# Shaping a minibinder against Accessory regulator V

The binder covers a largely helical surface of Accessory regulator V from Mammaliicoccus, where hydrophobic and small polar side chains lie among arginines, bordered by strands and loops.

Target sequence: MAEGFNESIQEMVNYENKLTSLKNEKRLSLVDFIILEEIYRSEEITIREILNGKLTELYSRPSNIGTNLAKLYRKGLLKKYRSESDERKVYYYMEDKQKENYVEMVKDI

Starting binder, 87 residues: SDFPDLSEEQMERTFRVAARYFREARRRNPGASPESLADAAFLEIMDTGEDEPELIFFLNLVFNAIEAAGGSLDEEEILRLAKEKMQ

Folding the sequences together gives this model.
């Protein structure tokens, strides 16, 4: 087999191209997709739980994640409600149509 | 801009909420960095859902301003810094 471009570096180029395409076409970052996946995999989830999941592997600030959540909510990709419990926590979730939209989006990646 | 225009009253109220939560975070952990305190305060606000989604963007700018000012809670200074980033 002929020596080719370093595989690890080539994979980084491939991921960079995918991320650029997502940003340009869908206006979503990798962090946005991680947030959506955390919400999709949960019945409902808080921002603390989102931050304590896959995002622990990235250098993410809570304030930046809050901004991402607000943008995703405005885009209609997720919903939220305030619990009537003593803590009055805010939970993020997807309706069935939003889940279907998410699944179709992920297939195109 | 991704969010609606904010009134002066909305910006002032957002600062006062941020300052209140930042002071409480500092009271609980006096040795923490301004960054750590801003993160803790922001999380507490997000957990309770006290602010509307359109204010979250400005809330982030306020906490970034507080951090950049080394933890200062001077309303005039912080609002000036946060407003500069809106433009």

All structures and changes in binding described here are computed, not measured in the lab. Each trial makes substitutions in the template, the best binder so far, and they carry forward only where stated.

## The helical face around target Ser63

In trial 1, carrying Phe42Arg and Asn60Tyr, the binder is predicted to bind far worse than the starting template. Binder Phe42, in helix 2, lies against target Pro62, Ser63 and Gly66, while binder Asn60, in helix 3, hydrogen-bonds to target Ser63 and Thr67. The variant cannot be placed reliably. Either new charge or added bulk may disrupt this close fit.

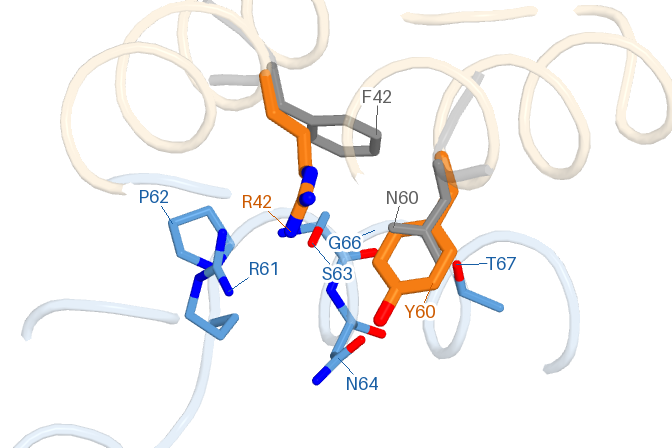
Phe42Arg and Asn60Tyr are overlaid on the earlier pose near target Pro62, Ser63 and Thr67, with old side chains gray, new ones orange and target residues blue. The close-ups each come from a single predicted structure, whose polar contacts are dashed; a bond that most other predictions lack is treated as absent in the text.

In trial 2, Glu35Gln with Asn60Lys appears to improve predicted binding greatly. In helix 2, Gln35 still touches target Arg61 but gives up glutamate's salt bridge. Lys60 lies along target Ser63 and Thr67, trading the old hydrogen bonds for one to target Asn64. Lysine's reach plausibly helps, though the two effects are not separated. This variant becomes the template.

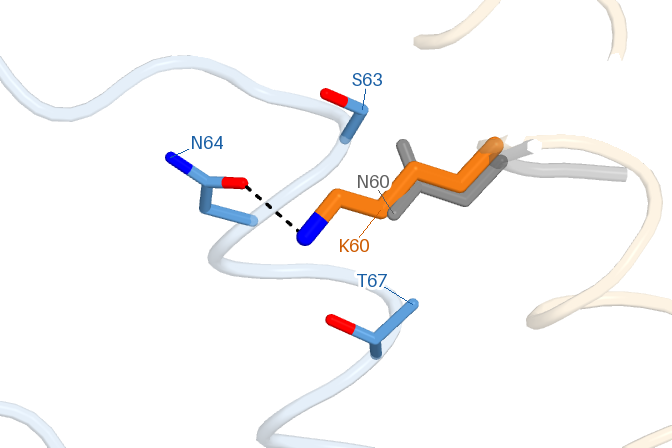
Asn60Lys is shown with target Ser63, Asn64 and Thr67.

Trial 3's Asp39Gln and Lys60Thr variant is expected to bind far worse. Binder Asp39, in helix 2, normally pairs with target Arg61 and touches target Pro62. No dependable pose emerges, but glutamine lacks the charge for that salt bridge, and threonine is probably too short to replace lysine.

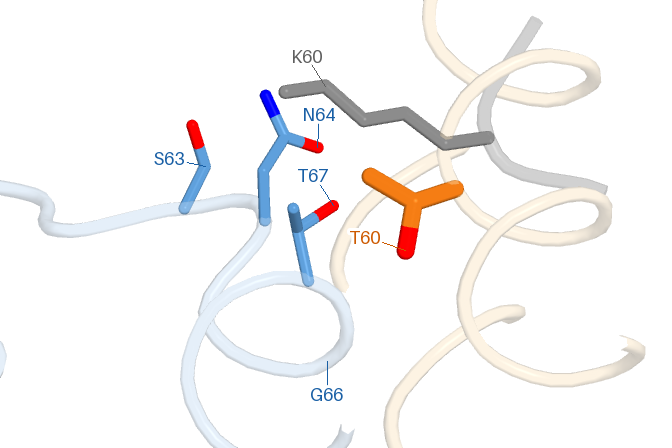
Lys60Thr is shown beside target Ser63, Asn64, Gly66 and Thr67.

## Helices 2 and 3 across target Arg48, Pro62 and Thr67

In trial 4, Leu43Ile with Asp47Tyr may render the binder less potent, by prediction. Both sit in helix 2. Ile43 keeps leucine's contacts with target Ile47, Leu51 and Pro62 but loses target Arg48. Tyr47 spreads over more surface and hydrogen-bonds to target Lys89, yet sacrifices the salt bridge to target Arg48. Binder Phe42, Pro53 and Phe57 also lose contacts, suggesting that the ring's gains do not repay the wider disturbance.

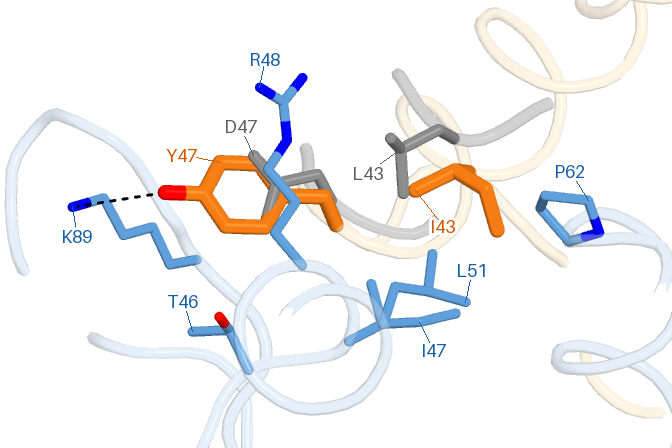
Leu43Ile and Asp47Tyr are shown among target Ile47, Arg48, Leu51, Pro62 and Lys89.

Carrying Ile56Leu and Lys60Asn in trial 5, the binder is modelled as binding far worse. Both original helix 3 side chains rest on target Thr67, and the variant's placement is uncertain. Asparagine may fall short of target Asn64, although altered branching at position 56 could also matter.

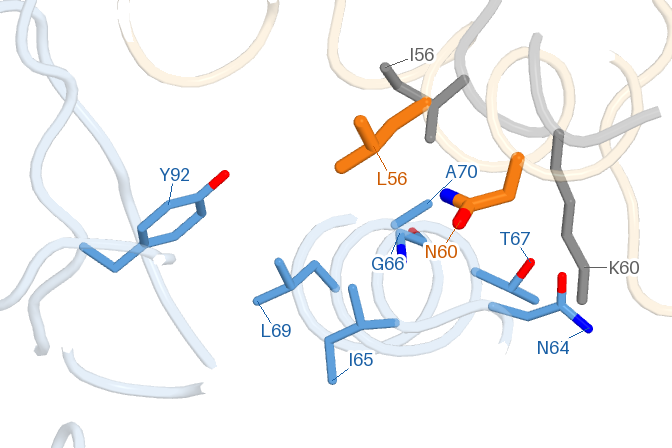
Ile56Leu and Lys60Asn are shown near target Asn64, Thr67 and Ala70.

In trial 6, Asp39Asn with Glu44Asp appears to impair computed binding severely. In the template, these helix 2 acids form salt bridges with target Arg61 and Arg48, respectively. Neutralizing one and shortening the other could weaken both links, but there is no trustworthy pose to confirm this.

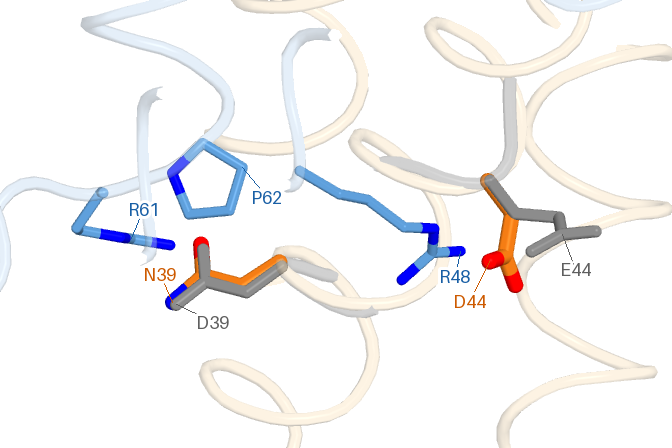
Asp39Asn and Glu44Asp are overlaid on the earlier pose beside target Arg48, Arg61 and Pro62.

Trial 7's Phe42Asn variant is predicted to bind far worse. This substitution alone leaves the binder without a convincing placement. Phenylalanine's broad ring probably suits target Pro62, Ser63 and Gly66 because glycine exposes a shallow surface that a small polar amide covers poorly.

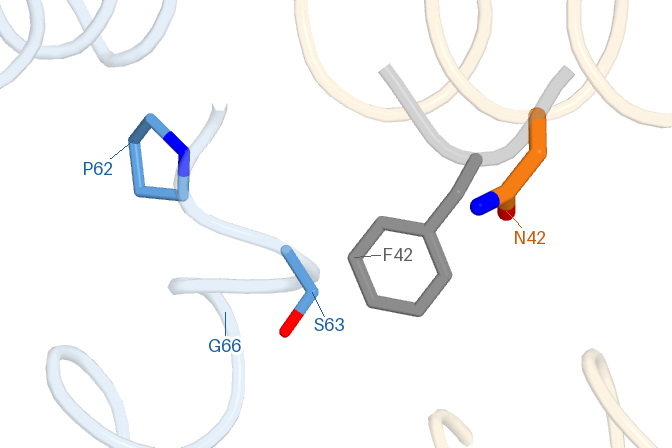
Phe42Asn is shown against target Pro62, Ser63 and Gly66.

## Around target Arg61 and Arg48

In trial 8, Ala38Glu is expected to render the binder far less potent. Ala38, in helix 2, has no persistent target contact. Glutamate gains a salt bridge to target Arg61, while binder Leu43 loses touch with target Leu51. Binder Asp39 and Glu67 already engage that arginine, so another acid may crowd them and shift the helix.

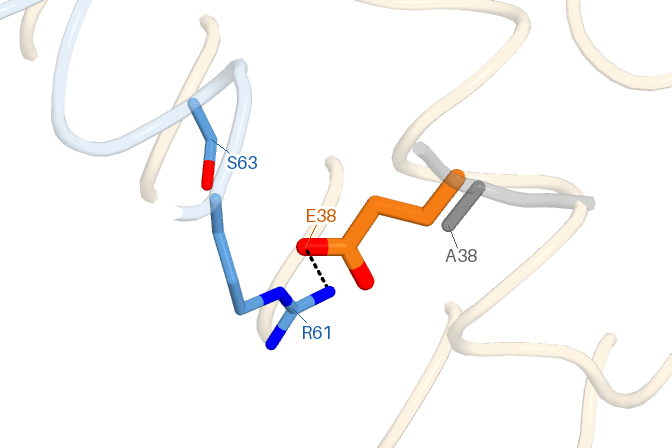
Ala38Glu is shown with target Arg61 and Ser63.

In trial 9, the Leu43Lys and Glu67Asp variant's predicted binding falls far below the template's. Binder Leu43 normally nestles among target Ile47, Arg48, Leu51 and Pro62, and binder Glu67, in helix 3, pairs with target Arg61. The variant docks unreliably. Lysine seems ill suited to a hydrophobic patch beside an arginine, but the shortened acid may also be responsible.

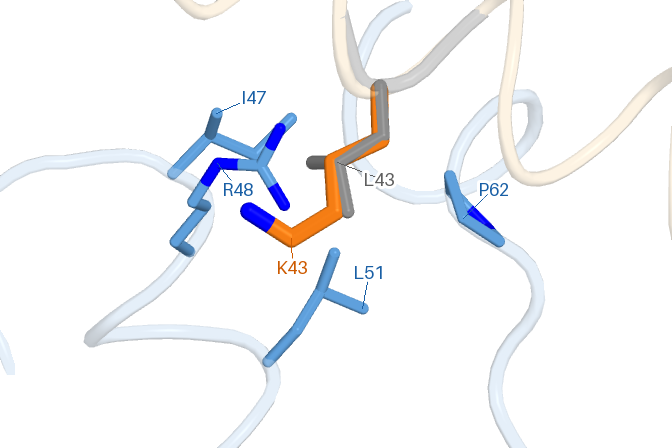
Leu43Lys is overlaid on the earlier pose among target Ile47, Arg48, Leu51 and Pro62.

Carrying only Glu67Asp in trial 10, the binder is computed to bind far worse. The salt bridge to target Arg61 disappears, as does binder Phe57's contact with target Ala70. Aspartate keeps the charge but is one methylene shorter, so reach seems to matter. The previous loss therefore cannot be pinned on Leu43Lys.

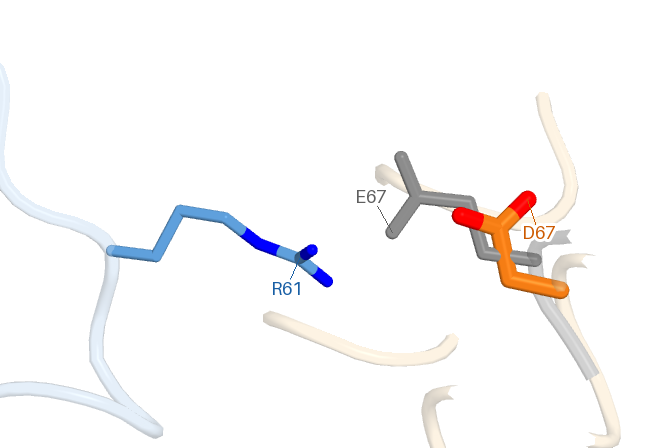
Glu67Asp is shown with target Arg61.

In trial 11, Asp47Glu with Ala69Asn appears to improve modelled binding. Glu47 preserves the packing and salt bridge with target Arg48, and its backbone hydrogen-bonds to that of target Val90. Binder position 69, in helix 3, makes no lasting target contact before or after. The longer acid may let the backbone settle better, though its effect is not isolated. Both substitutions enter the template.

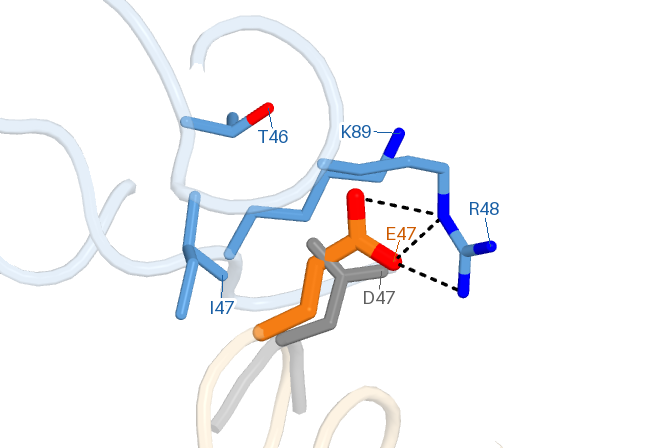
Asp47Glu is shown near target Thr46, Ile47, Arg48 and Lys89.

## The stretch from target Arg61 to Thr67

Trial 12's Gln35Glu and Lys60Asn variant is predicted to bind far worse. Restoring these starting residues recovers the salt bridge to target Arg61, but Asn60 touches only target Ser63, giving up target Asn64 and Thr67. This agrees with trial 2 and suggests that lysine's contacts outweigh that bridge, although the same positions again change together.

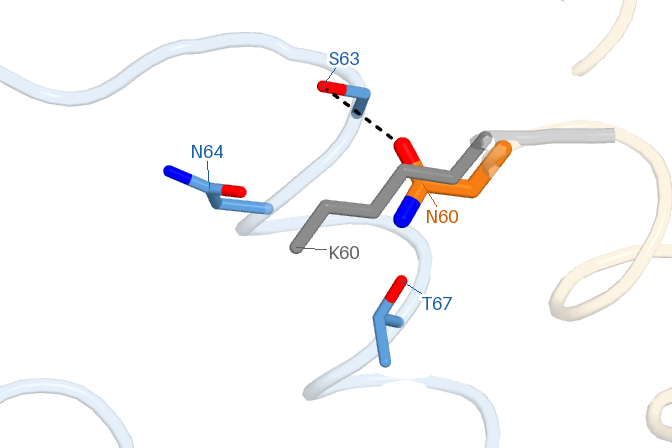
Lys60Asn is shown beside target Ser63, Asn64 and Thr67.

In trial 13, Phe42Ser with Phe57Met is expected to leave the binder far less potent. Ser42 retains target Ser63 but loses target Pro62 and Gly66, while Met57, in helix 3, keeps the contact with target Thr67. Binder Met46 picks up target Pro62, and binder Asp51 loses a backbone hydrogen bond to target Lys80. Given trial 7, losing the ring at position 42 is a likely contributor.

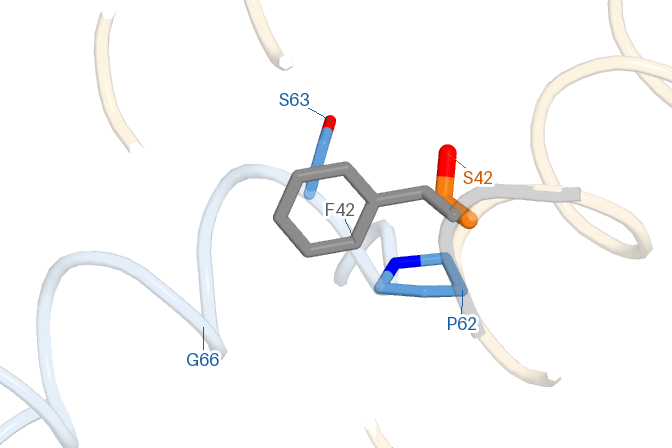
Phe42Ser is shown against target Pro62, Ser63 and Gly66.

In trial 14, the Glu67Ile and Lys83Arg variant underperforms the template in computed binding. Ile67 merely grazes target Arg61, and binder position 83, in helix 4, has no stable target contact either way. As with aspartate, losing the salt bridge probably hurts. A new hydrogen bond from binder Asn64 to target Arg61 may soften the loss.

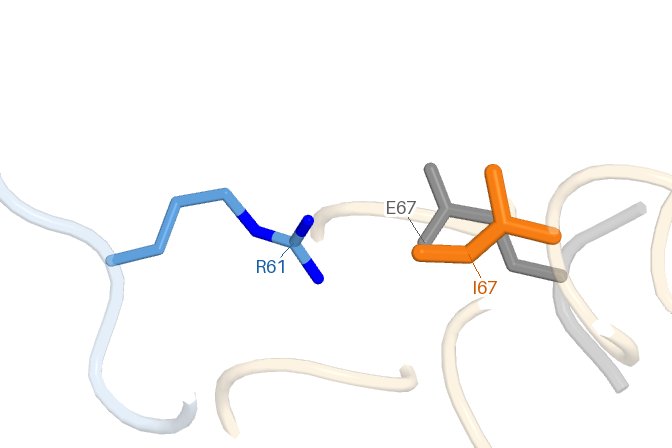
Glu67Ile is shown with target Arg61.

## The connecting loop and its flanking helices

Carrying Gly49Met in trial 15, the binder is predicted to bind better. This loop position between helices 2 and 3 loses a backbone hydrogen bond to target Arg82, and methionine only brushes target Val90. However, binder Glu50 now rests against target Lys80 and Tyr81, and binder Pro53 against target Ala70. Replacing flexible glycine may help indirectly by reshaping the loop. Met49 joins the template.

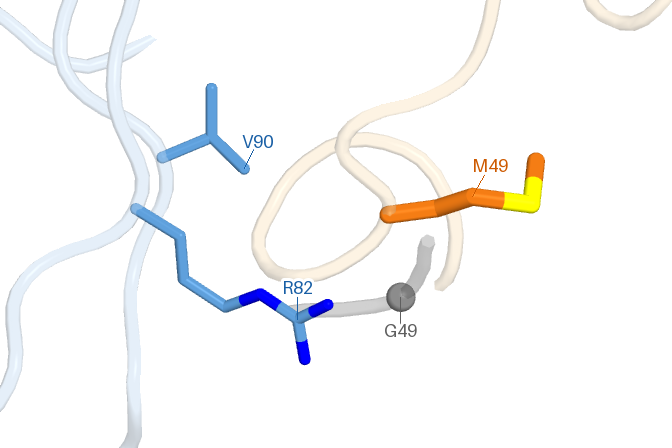
Gly49Met is shown near target Arg82 and Val90.

In trial 16, Leu43Gln with Lys60Glu appears to impair predicted binding severely. No reliable complex forms in the computation. Glutamine would bring polarity to leucine's seat at target Ile47 and Leu51, while glutamate reverses the charge of the side chain reaching target Asn64. Either could account for the loss.

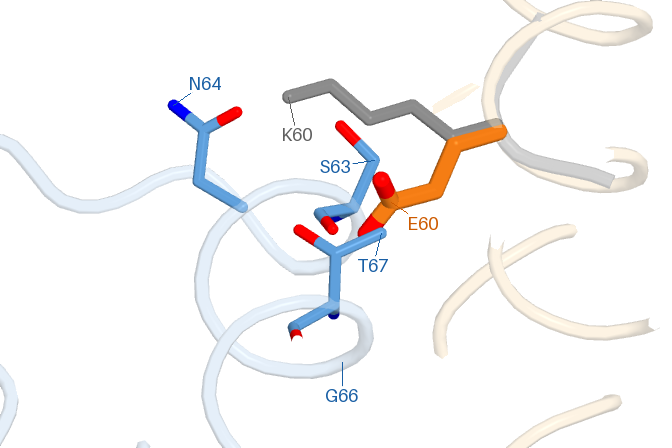
Lys60Glu is overlaid on the earlier pose beside target Ser63, Asn64, Gly66 and Thr67.

Trial 17's Glu44His and Glu47Arg variant is modelled as binding far worse. In this template, binder Glu44 only skims target Arg48, whereas binder Glu47 forms a salt bridge with it. The variant's pose is uncertain, but removing both acids and setting arginine against arginine plausibly turns attraction into repulsion.

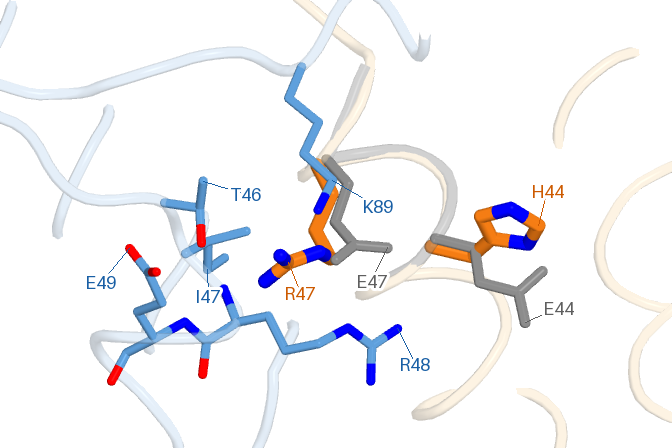
Glu44His and Glu47Arg are overlaid on the earlier pose near target Ile47, Arg48, Glu49 and Lys89.

## The whole interface

The best design comes from trial 15 and carries Glu35Gln, Asp47Glu, Gly49Met, Asn60Lys and Ala69Asn. It is predicted to bind far better than the start, with a confidently modelled interface.

Final sequence: SDFPDLSEEQMERTFRVAARYFREARRRNPGASPQSLADAAFLEIMETMEDEPELIFFLKLVFNAIEANGGSLDEEEILRLAKEKMQ

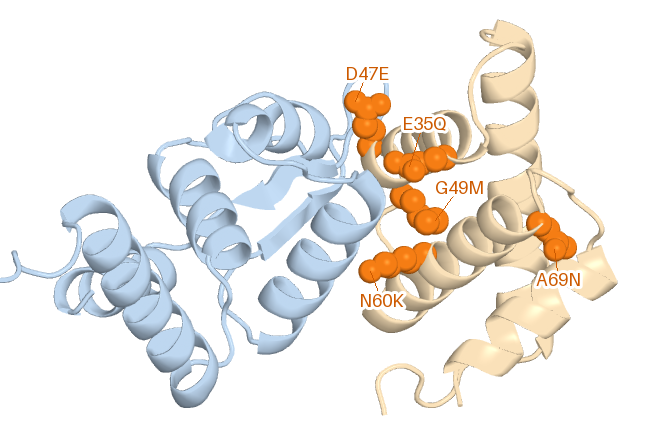
The final complex shows the target in pale blue and the binder in pale orange, with side chains that differ from the start as orange spheres.

The predictions favor a hydrophobic center, with binder Phe42's ring over target Pro62 and Gly66 and, less directly tested, binder Leu43 against target Ile47 and Leu51. Around it they favor well-placed acids: binder Asp39 and Glu67 for target Arg61, and binder Glu47 for target Arg48. They also prefer a long lysine at binder position 60 reaching target Asn64, accompanied by neutral Gln35, and methionine over glycine at loop position 49. Among these preferences, only those at 42, 49 and 67 rest on single substitutions.

The predictions disfavor small polar residues at binder position 42, a shorter or uncharged side chain at 67, and an extra acid at 38. Paired substitutions also caution against polarity at 43, neutralizing 39, removing the acid at 47 and replacing Lys60.